The starting design is an antibody Fv modelled against a JAB domain-containing protein from Sphingomonas.

Target sequence: MGSLSVEQIRVMYLDSSYRLIKDQVVASGTRWKVRVEIHKILRKCILFDASAIIIAHNHPSSRWKPTPHDIESTRILAEASRLLSIEFVDHWIVTESGALSMRAAGLL

Starting design: VH: QVQLQQSDAELVKPGASVKISCKASGYFFPGEDLHWVKQKPEQGLEWIGYIRFYNGETKYNEKFKGKATLTADKSSSTAYMQLNSLTSEDSAVYFCKMDIGPYWGQGTTLTVSS VL: DIVMTQSQKFMSTSLGNRVSVTCKASQNVDGYLAWFQQKPGQSPKTLIYSAKFRISGVPDRFTGSGSGTDFTLTINNVQSEDLAEYFCQQHYTDPYTFGGGTKLEIK

Here is the predicted structure of the unmutated complex.
Amino acid sequence: MGSLSVEQIRVMYLDSSYRLIKDQVVASGTRWKVRVEIHKILRKCILFDASAIIIAHNHPSSRWKPTPHDIESTRILAEASRLLSIEFVDHWIVTESGALSMRAAGLL
Amino acid sequence: QVQLQQSDAELVKPGASVKISCKASGYFFPGEDLHWVKQKPEQGLEWIGYIRFYNGETKYNEKFKGKATLTADKSSSTAYMQLNSLTSEDSAVYFCKMDIGPYWGQGTTLTVSS
Amino acid sequence: DIVMTQSQKFMSTSLGNRVSVTCKASQNVDGYLAWFQQKPGQSPKTLIYSAKFRISGVPDRFTGSGSGTDFTLTINNVQSEDLAEYFCQQHYTDPYTFGGGTKLEIK
Repeated sequence: MGSLSVEQIRVMYLDSSYRLIKDQVVASGTRWKVRVEIHKILRKCILFDASAIIIAHNHPSSRWKPTPHDIESTRILAEASRLLSIEFVDHWIVTESGALSMRAAGLL
Repeated sequence: QVQLQQSDAELVKPGASVKISCKASGYFFPGEDLHWVKQKPEQGLEWIGYIRFYNGETKYNEKFKGKATLTADKSSSTAYMQLNSLTSEDSAVYFCKMDIGPYWGQGTTLTVSS
Repeated sequence: DIVMTQSQKFMSTSLGNRVSVTCKASQNVDGYLAWFQQKPGQSPKTLIYSAKFRISGVPDRFTGSGSGTDFTLTINNVQSEDLAEYFCQQHYTDPYTFGGGTKLEIK
């Protein structure tokens, strides 16, 4: 996943015990627009009876720093999730060198 | 949570060298850049450079090339900065910091005194 | 090198007031500007990343704004614990230079 040539954003839908219910790619390349996709993500939380979500964002090669857009998009989704009592667990940036947790970095 | 623990204050003579350590504990991302910053009283902050734990890649502020050498030990999550040919102008507090997030080391005071 | 200028070295205010600390870059840094707080005798702490994104745990009375070359840190409802020096730093291109700092005094 860290060596993909195209950026992908995945949502992992979790139950109340943090077990994976479903894993979906919600964006690929430069067309990620979180404001457009929030409805789809959260509707699927309801459909799957999910209690929590994790976002994974694959950056090609060694590019690991979240952009300002990544940070803004993540925070919007986290707030929308909170309002619906869905836990927004984390956003991980996945690269060849490992996975950066946005929550551990203080960006959430 | 990340904690950055730096080595203790140093009192050294002009011309000597010193090696300051910065150990990261808690969450650790090997692709992270660890930065070093110099602070003198009344003179503000100067960026010295960074080292990337994953591959040892460094970048230096041109002002500190030859003065500072950055190394890292990935297995111990510890970065090091060596300062050479010390003069009174090197007397300062030196900080390590993570590239992203709020995490700064507590600082290491270096006093160069004859 | 990008020169970061904080034109006000000292500021004085009263509890509950609103203050603004400014930072100007000598060239466009495209929003890659961080704000730091340093209380007397302590190491700096990051308040704002990329001009406007508060770090987790920072009170919401701290806000960052601006883009390009002109940036502002605004502190609303100033509290006694806000006595500190405030620095900007561009993280757009190396060397990642700092502003000269602004010391906030609270009467």

Numbering is sequential along each chain. Binder residues are marked heavy or light, and all others are the target's. Heavy Y27 and heavy F29 in CDR-H1 lie along the target strand G98 to S101, while CDR-H3 meets the loop W64 to P66. Light CDR-L2 covers the helix carrying P68, I71, E72 and R75.

All structures and effects on binding here come from computation, not experiment. Each variant is built on the current lead, initially the starting design, and compared with it.

## Variant 1

Problem: Light K52 forms a salt bridge with E72, and light F53 rests on P68, I71, E72 and R75. What do light K52H and light F53R do?

Solution: They are predicted to weaken binding. No reliable pose emerges, but losing a charge pair and placing arginine near R75 may both cost.

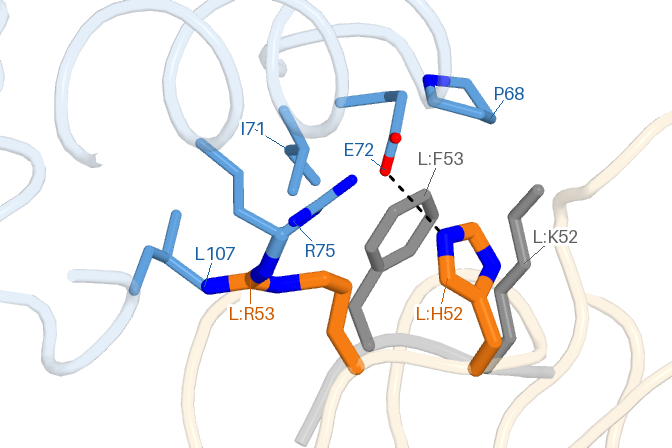
Light K52H and light F53R near P68, I71, E72 and R75, with old side chains gray, new ones orange and target residues blue. Each close-up shows one of several predicted models, with close polar atoms joined by dashes; some don't hold up in repeat predictions, and the text doesn't count them.

## Variant 2

Problem: Heavy Y27 hydrogen-bonds to the backbone of A99 and S101, and heavy G101 grazes A105. How does heavy Y27V with heavy G101S fare?

Solution: Predicted binding is about unchanged, and neither is kept. Valine loses the strand contacts while serine meets A105, so a loss and a gain may cancel.

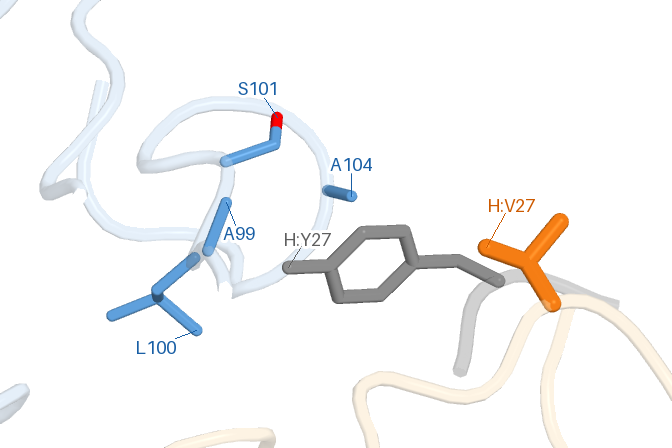
Heavy Y27V beside A99, L100, S101 and A104.

## Variant 3

Problem: Heavy Y54 touches S97, and light S56 shares a backbone hydrogen bond with G106. What follows from heavy Y54L and light S56Y?

Solution: The modelled interaction gets weaker. The binder's placement is uncertain, so contacts cannot explain why.

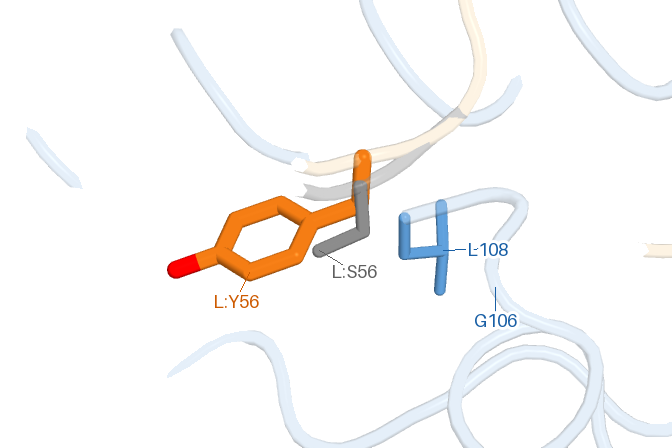
Light S56Y near G106 and L108.

## Variant 4

Problem: The backbone of heavy G31 hydrogen-bonds to W64, and light I55 brushes G106 and L107. What about heavy G31Q with light I55S?

Solution: The pair is computed to be unfavorable. There is no dependable pose, though the loop may need glycine's flexibility.

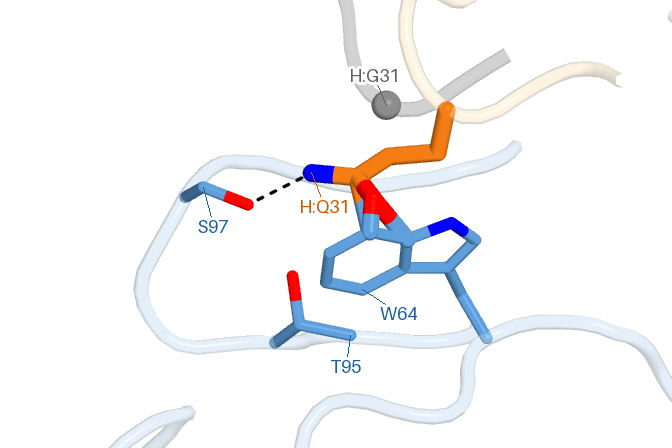
Heavy G31Q near W64, T95 and S97.

## Variant 5

Problem: Heavy F29 lies against W64, G98, A99 and L100, while light D94 has no steady contact. What do heavy F29Y and light D94N do?

Solution: They are predicted to strengthen binding, and both enter the current lead. Tyrosine keeps the strand packing and hydrogen-bonds to the W64 backbone. Its hydroxyl is the likelier cause, since the asparagine makes no lasting contact, but neither is tested alone.

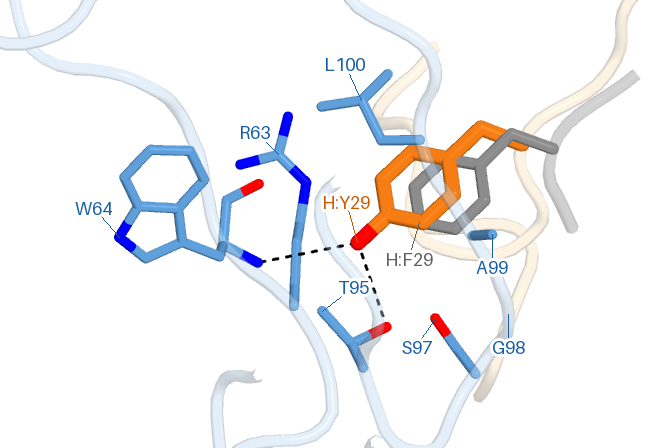
Heavy F29Y among W64, T95, G98, A99 and L100.

## Variant 6

Problem: Light Y32 now has no stable contact, and the backbone of light R54 hydrogen-bonds to R75. How do light Y32S and light R54S fare?

Solution: The variant comes out behind in the prediction. The R75 bond survives, but the binder shifts and heavy Y27 loses its strand hydrogen bonds, suggesting an indirect cost.

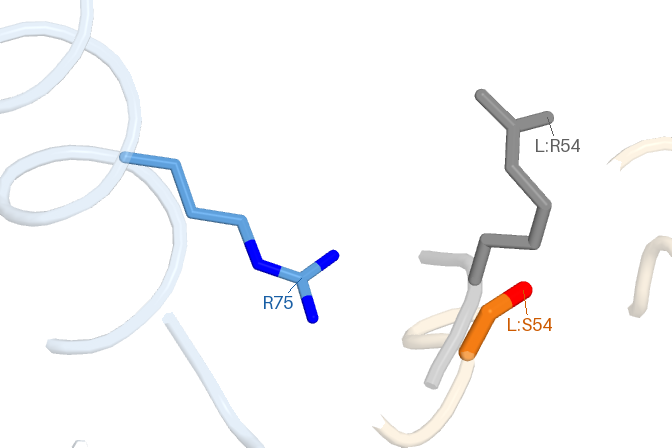
Light R54S beside R75.

## Variant 7

Problem: Heavy D33 forms a salt bridge with R63, and heavy G101 skims A105 and L107. What follows from heavy D33E and heavy G101F?

Solution: The modelled interaction gets stronger, and both are carried forward. Glutamate pairs with K65, while phenylalanine covers L100, A104 and A105. The new charge pair, burial of this nonpolar patch, or both could be responsible.

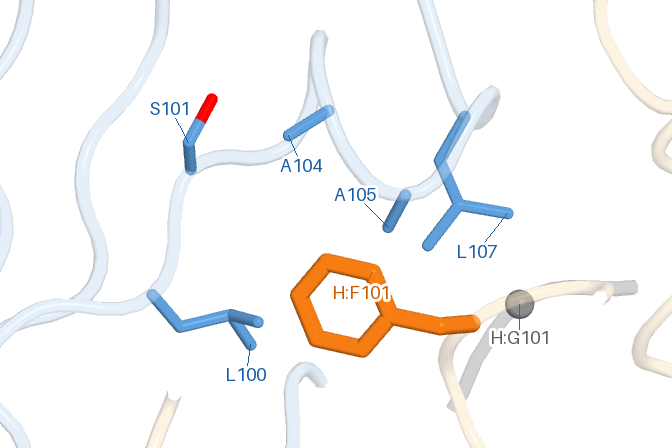
Heavy G101F near L100, A104, A105 and L107.

## Variant 8

Problem: Heavy F101 sits on L100, A104 and A105, and light I55 just reaches A105, G106 and L107. What about heavy F101W with light I55W?

Solution: The pair is computed to be strongly unfavorable. No clear pose results; two tryptophans may overcrowd the area around A105.

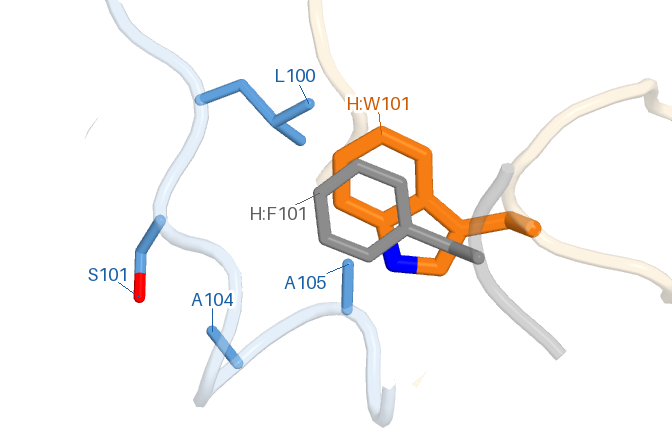
Heavy F101W beside L100, A104 and A105.

## Variant 9

Problem: Light F53 spans P68, I71, E72 and R75, and light S56 hydrogen-bonds to G106. What do light F53L and light S56Q do?

Solution: They are predicted to weaken binding. Glutamine keeps the backbone bond, but leucine loses P68 and E72, suggesting that a broad ring fits this helix better.

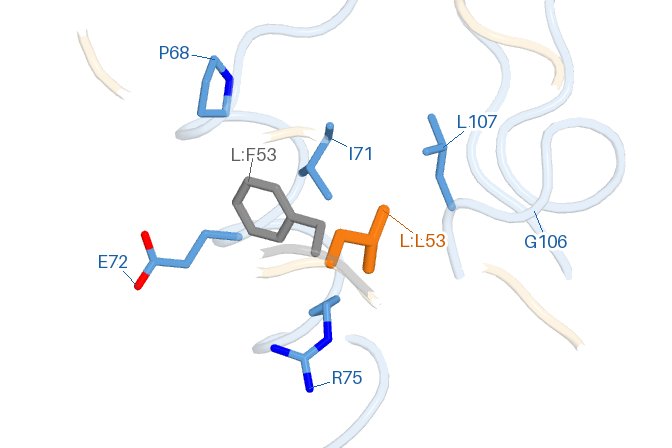
Light F53L against P68, I71, E72 and R75.

## Variant 10

Problem: Heavy Y29 hydrogen-bonds to T95 and the W64 backbone, and heavy R52 leans on W64. How do heavy Y29H and heavy R52S fare?

Solution: They come out behind in the prediction. Histidine still lies along the strand but lacks those bonds, and serine loses W64. Either loss could matter.

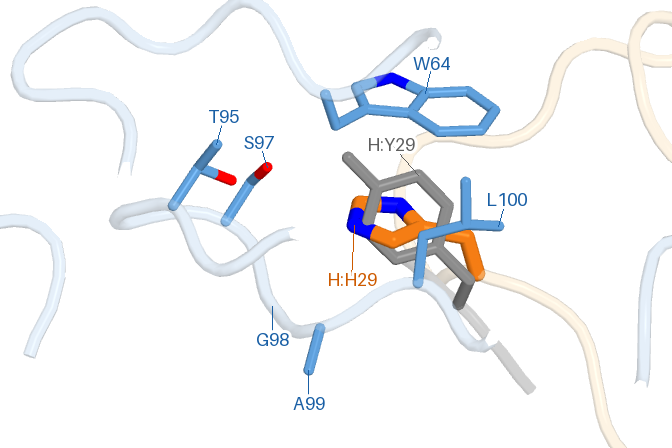
Heavy Y29H near W64, T95 and S97 to L100.

## Variant 11

Problem: Heavy I100 contacts K65, P66 and L100, and light Y49, in the framework, contacts I71 and L107. What follows from heavy I100V and light Y49D?

Solution: The modelled interaction gets much weaker. No pose is trustworthy, but a carboxylate would plausibly be costly beside nonpolar I71 and L107.

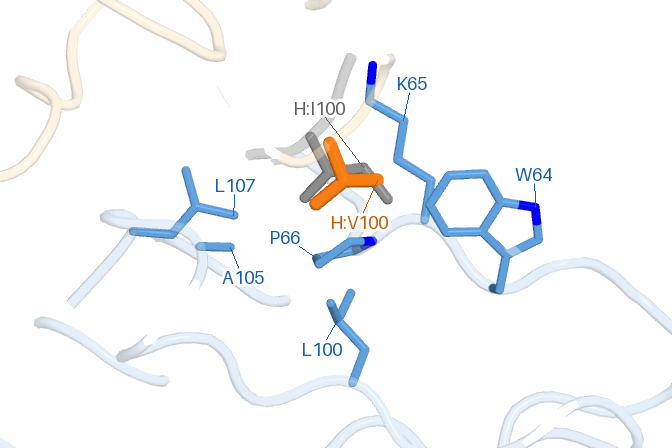
Heavy I100V near W64, K65, P66 and L100.

## Variant 12

Problem: Heavy I100 still contacts K65, P66 and L100, while light V29 has no steady contact. What about heavy I100V with light V29I?

Solution: This variant comes out ahead in the prediction and becomes the current lead. The new valine trades L100 for W64, perhaps fitting the loop better, while the new isoleucine could act indirectly. This also points to light Y49D as the likely liability in variant 11.

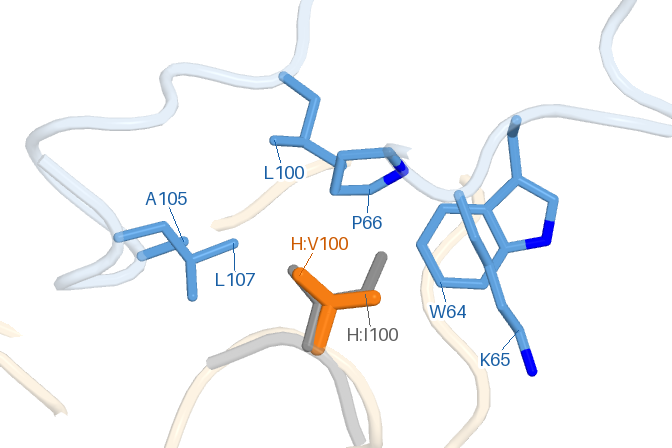
Heavy I100V beside W64, K65, P66 and L100.

## Variant 13

Problem: Heavy F101 covers L100, A104 and A105, and light Y49 touches I71 and L107. What do heavy F101H and light Y49W do?

Solution: They are predicted to weaken binding greatly. Histidine keeps the same neighbors but may be too polar for them. Tryptophan loses I71, and heavy Y27 loses S101 and A104, so several causes are possible.

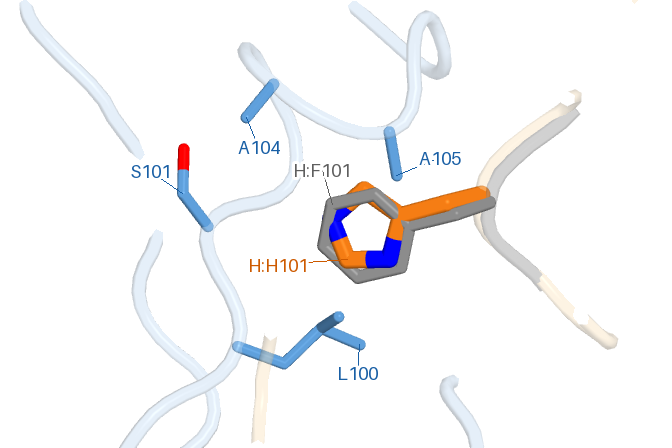
Heavy F101H against L100, A104 and A105.

## Variant 14

Problem: Heavy Y29 lies against W64 and the strand, now hydrogen-bonding to T95 and S97, and heavy E32 touches W64. How do heavy Y29N and heavy E32V fare?

Solution: They come out far behind in the prediction. Valine retains W64, but asparagine offers only a hydrogen bond to the A99 backbone, probably poor compensation for the ring's packing.

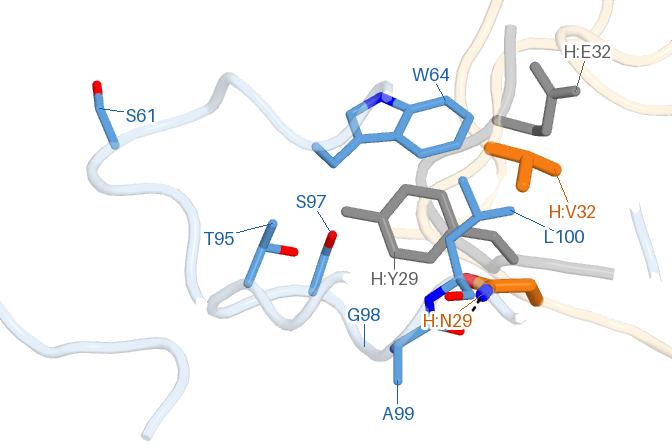
Heavy Y29N and heavy E32V near W64, T95 and S97 to L100.

## Variant 15

Problem: Heavy Y54 rests on S97, and light Y49 on I71 and L107. What follows from heavy Y54L and light Y49F?

Solution: The change is computed to be unfavorable. Phenylalanine keeps its partners, but leucine hardly reaches S97, and heavy Y29 loses its bond there. Together with variant 3, this casts suspicion on heavy Y54L.

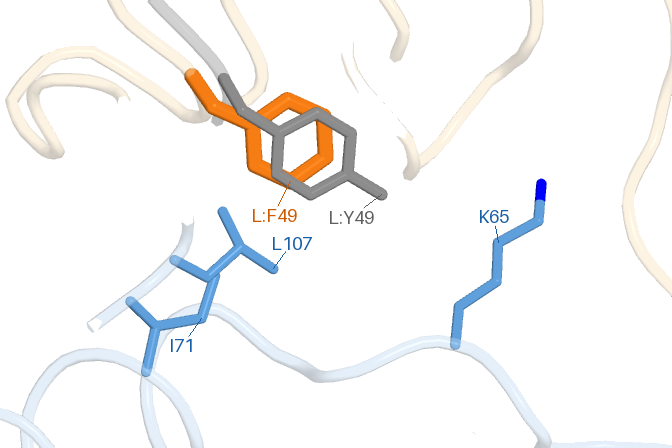
Light Y49F near K65, I71 and L107.

## Variant 16

Problem: Heavy Y29 engages W64, T95 and S97 to L100, and light F53 covers the P68 to R75 helix. What about heavy Y29R with light F53S?

Solution: The modelled interaction gets far weaker. The pose is unresolved, but removing aromatic packing from both chains is a likely cause.

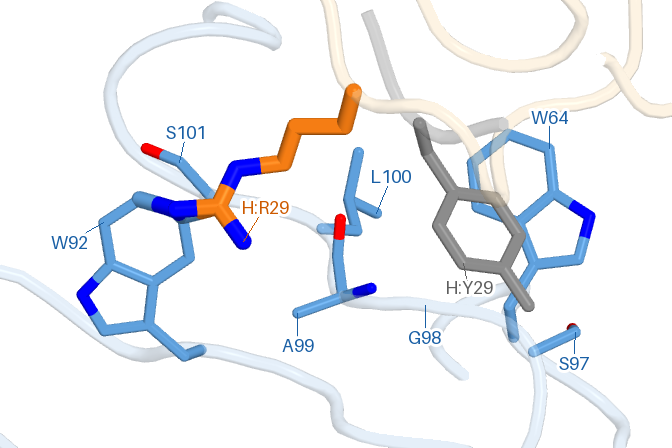
Heavy Y29R near W64 and S97 to S101.

## Variant 17

Problem: Heavy Y27 hydrogen-bonds to the backbone of A99 and S101, and light S50 grazes P68. What do heavy Y27N and light S50W do?

Solution: They are predicted to weaken binding. Tryptophan gains packing against P68 and I71, which apparently fails to offset the strand contacts lost with asparagine.

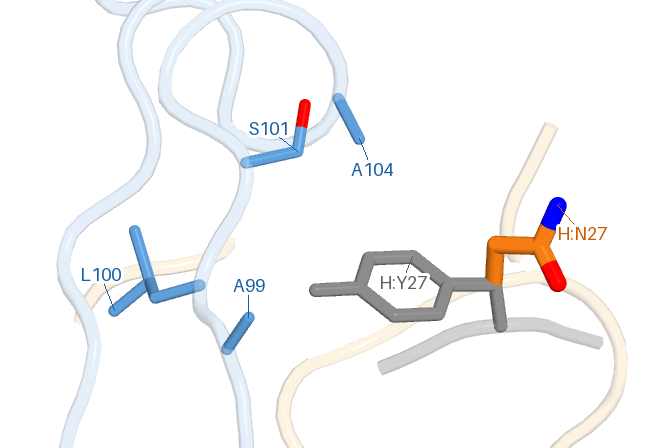
Heavy Y27N beside A99, L100, S101 and A104.

## The final design

Variant 12 is the best overall, far ahead of the start in the prediction, with a moderately confident modelled interface. It carries heavy F29Y, D33E, I100V and G101F, and light V29I and D94N.

Final design: VH: QVQLQQSDAELVKPGASVKISCKASGYFYPGEELHWVKQKPEQGLEWIGYIRFYNGETKYNEKFKGKATLTADKSSSTAYMQLNSLTSEDSAVYFCKMDVFPYWGQGTTLTVSS VL: DIVMTQSQKFMSTSLGNRVSVTCKASQNIDGYLAWFQQKPGQSPKTLIYSAKFRISGVPDRFTGSGSGTDFTLTINNVQSEDLAEYFCQQHYTNPYTFGGGTKLEIK

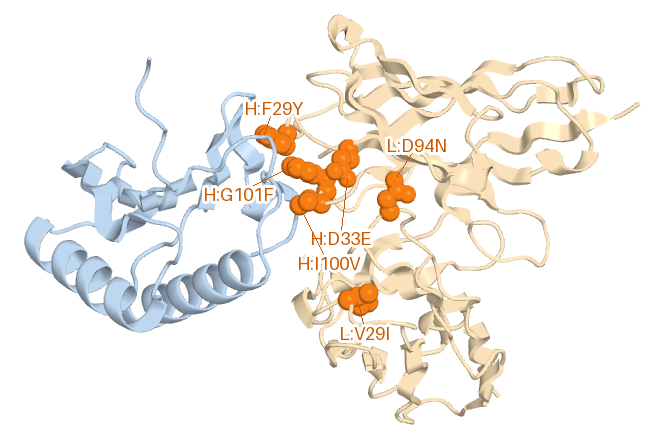
The final complex, with the target pale blue, the binder pale orange and side chains that differ from the start as orange spheres.

## What this target wants

Because substitutions come in pairs, single-position preferences are inferences. Along the target strand, the predictions favor tyrosine at heavy 29, combining ring packing with hydrogen bonds, supported by heavy Y27 and by heavy Y54 at S97. They favor phenylalanine at heavy 101 over nonpolar L100, A104 and A105. At the W64 to P66 loop, they favor a compact nonpolar residue at heavy 100, with acidic heavy E33 and heavy D99 pairing with K65.

On the helix side, the favored arrangement keeps aromatic light F53 and light Y49, with positive light K52 opposite E72. The predictions argue against trading these rings or heavy Y29 for small or charged side chains, putting polar groups on the nonpolar patches, and crowding A105 with tryptophans.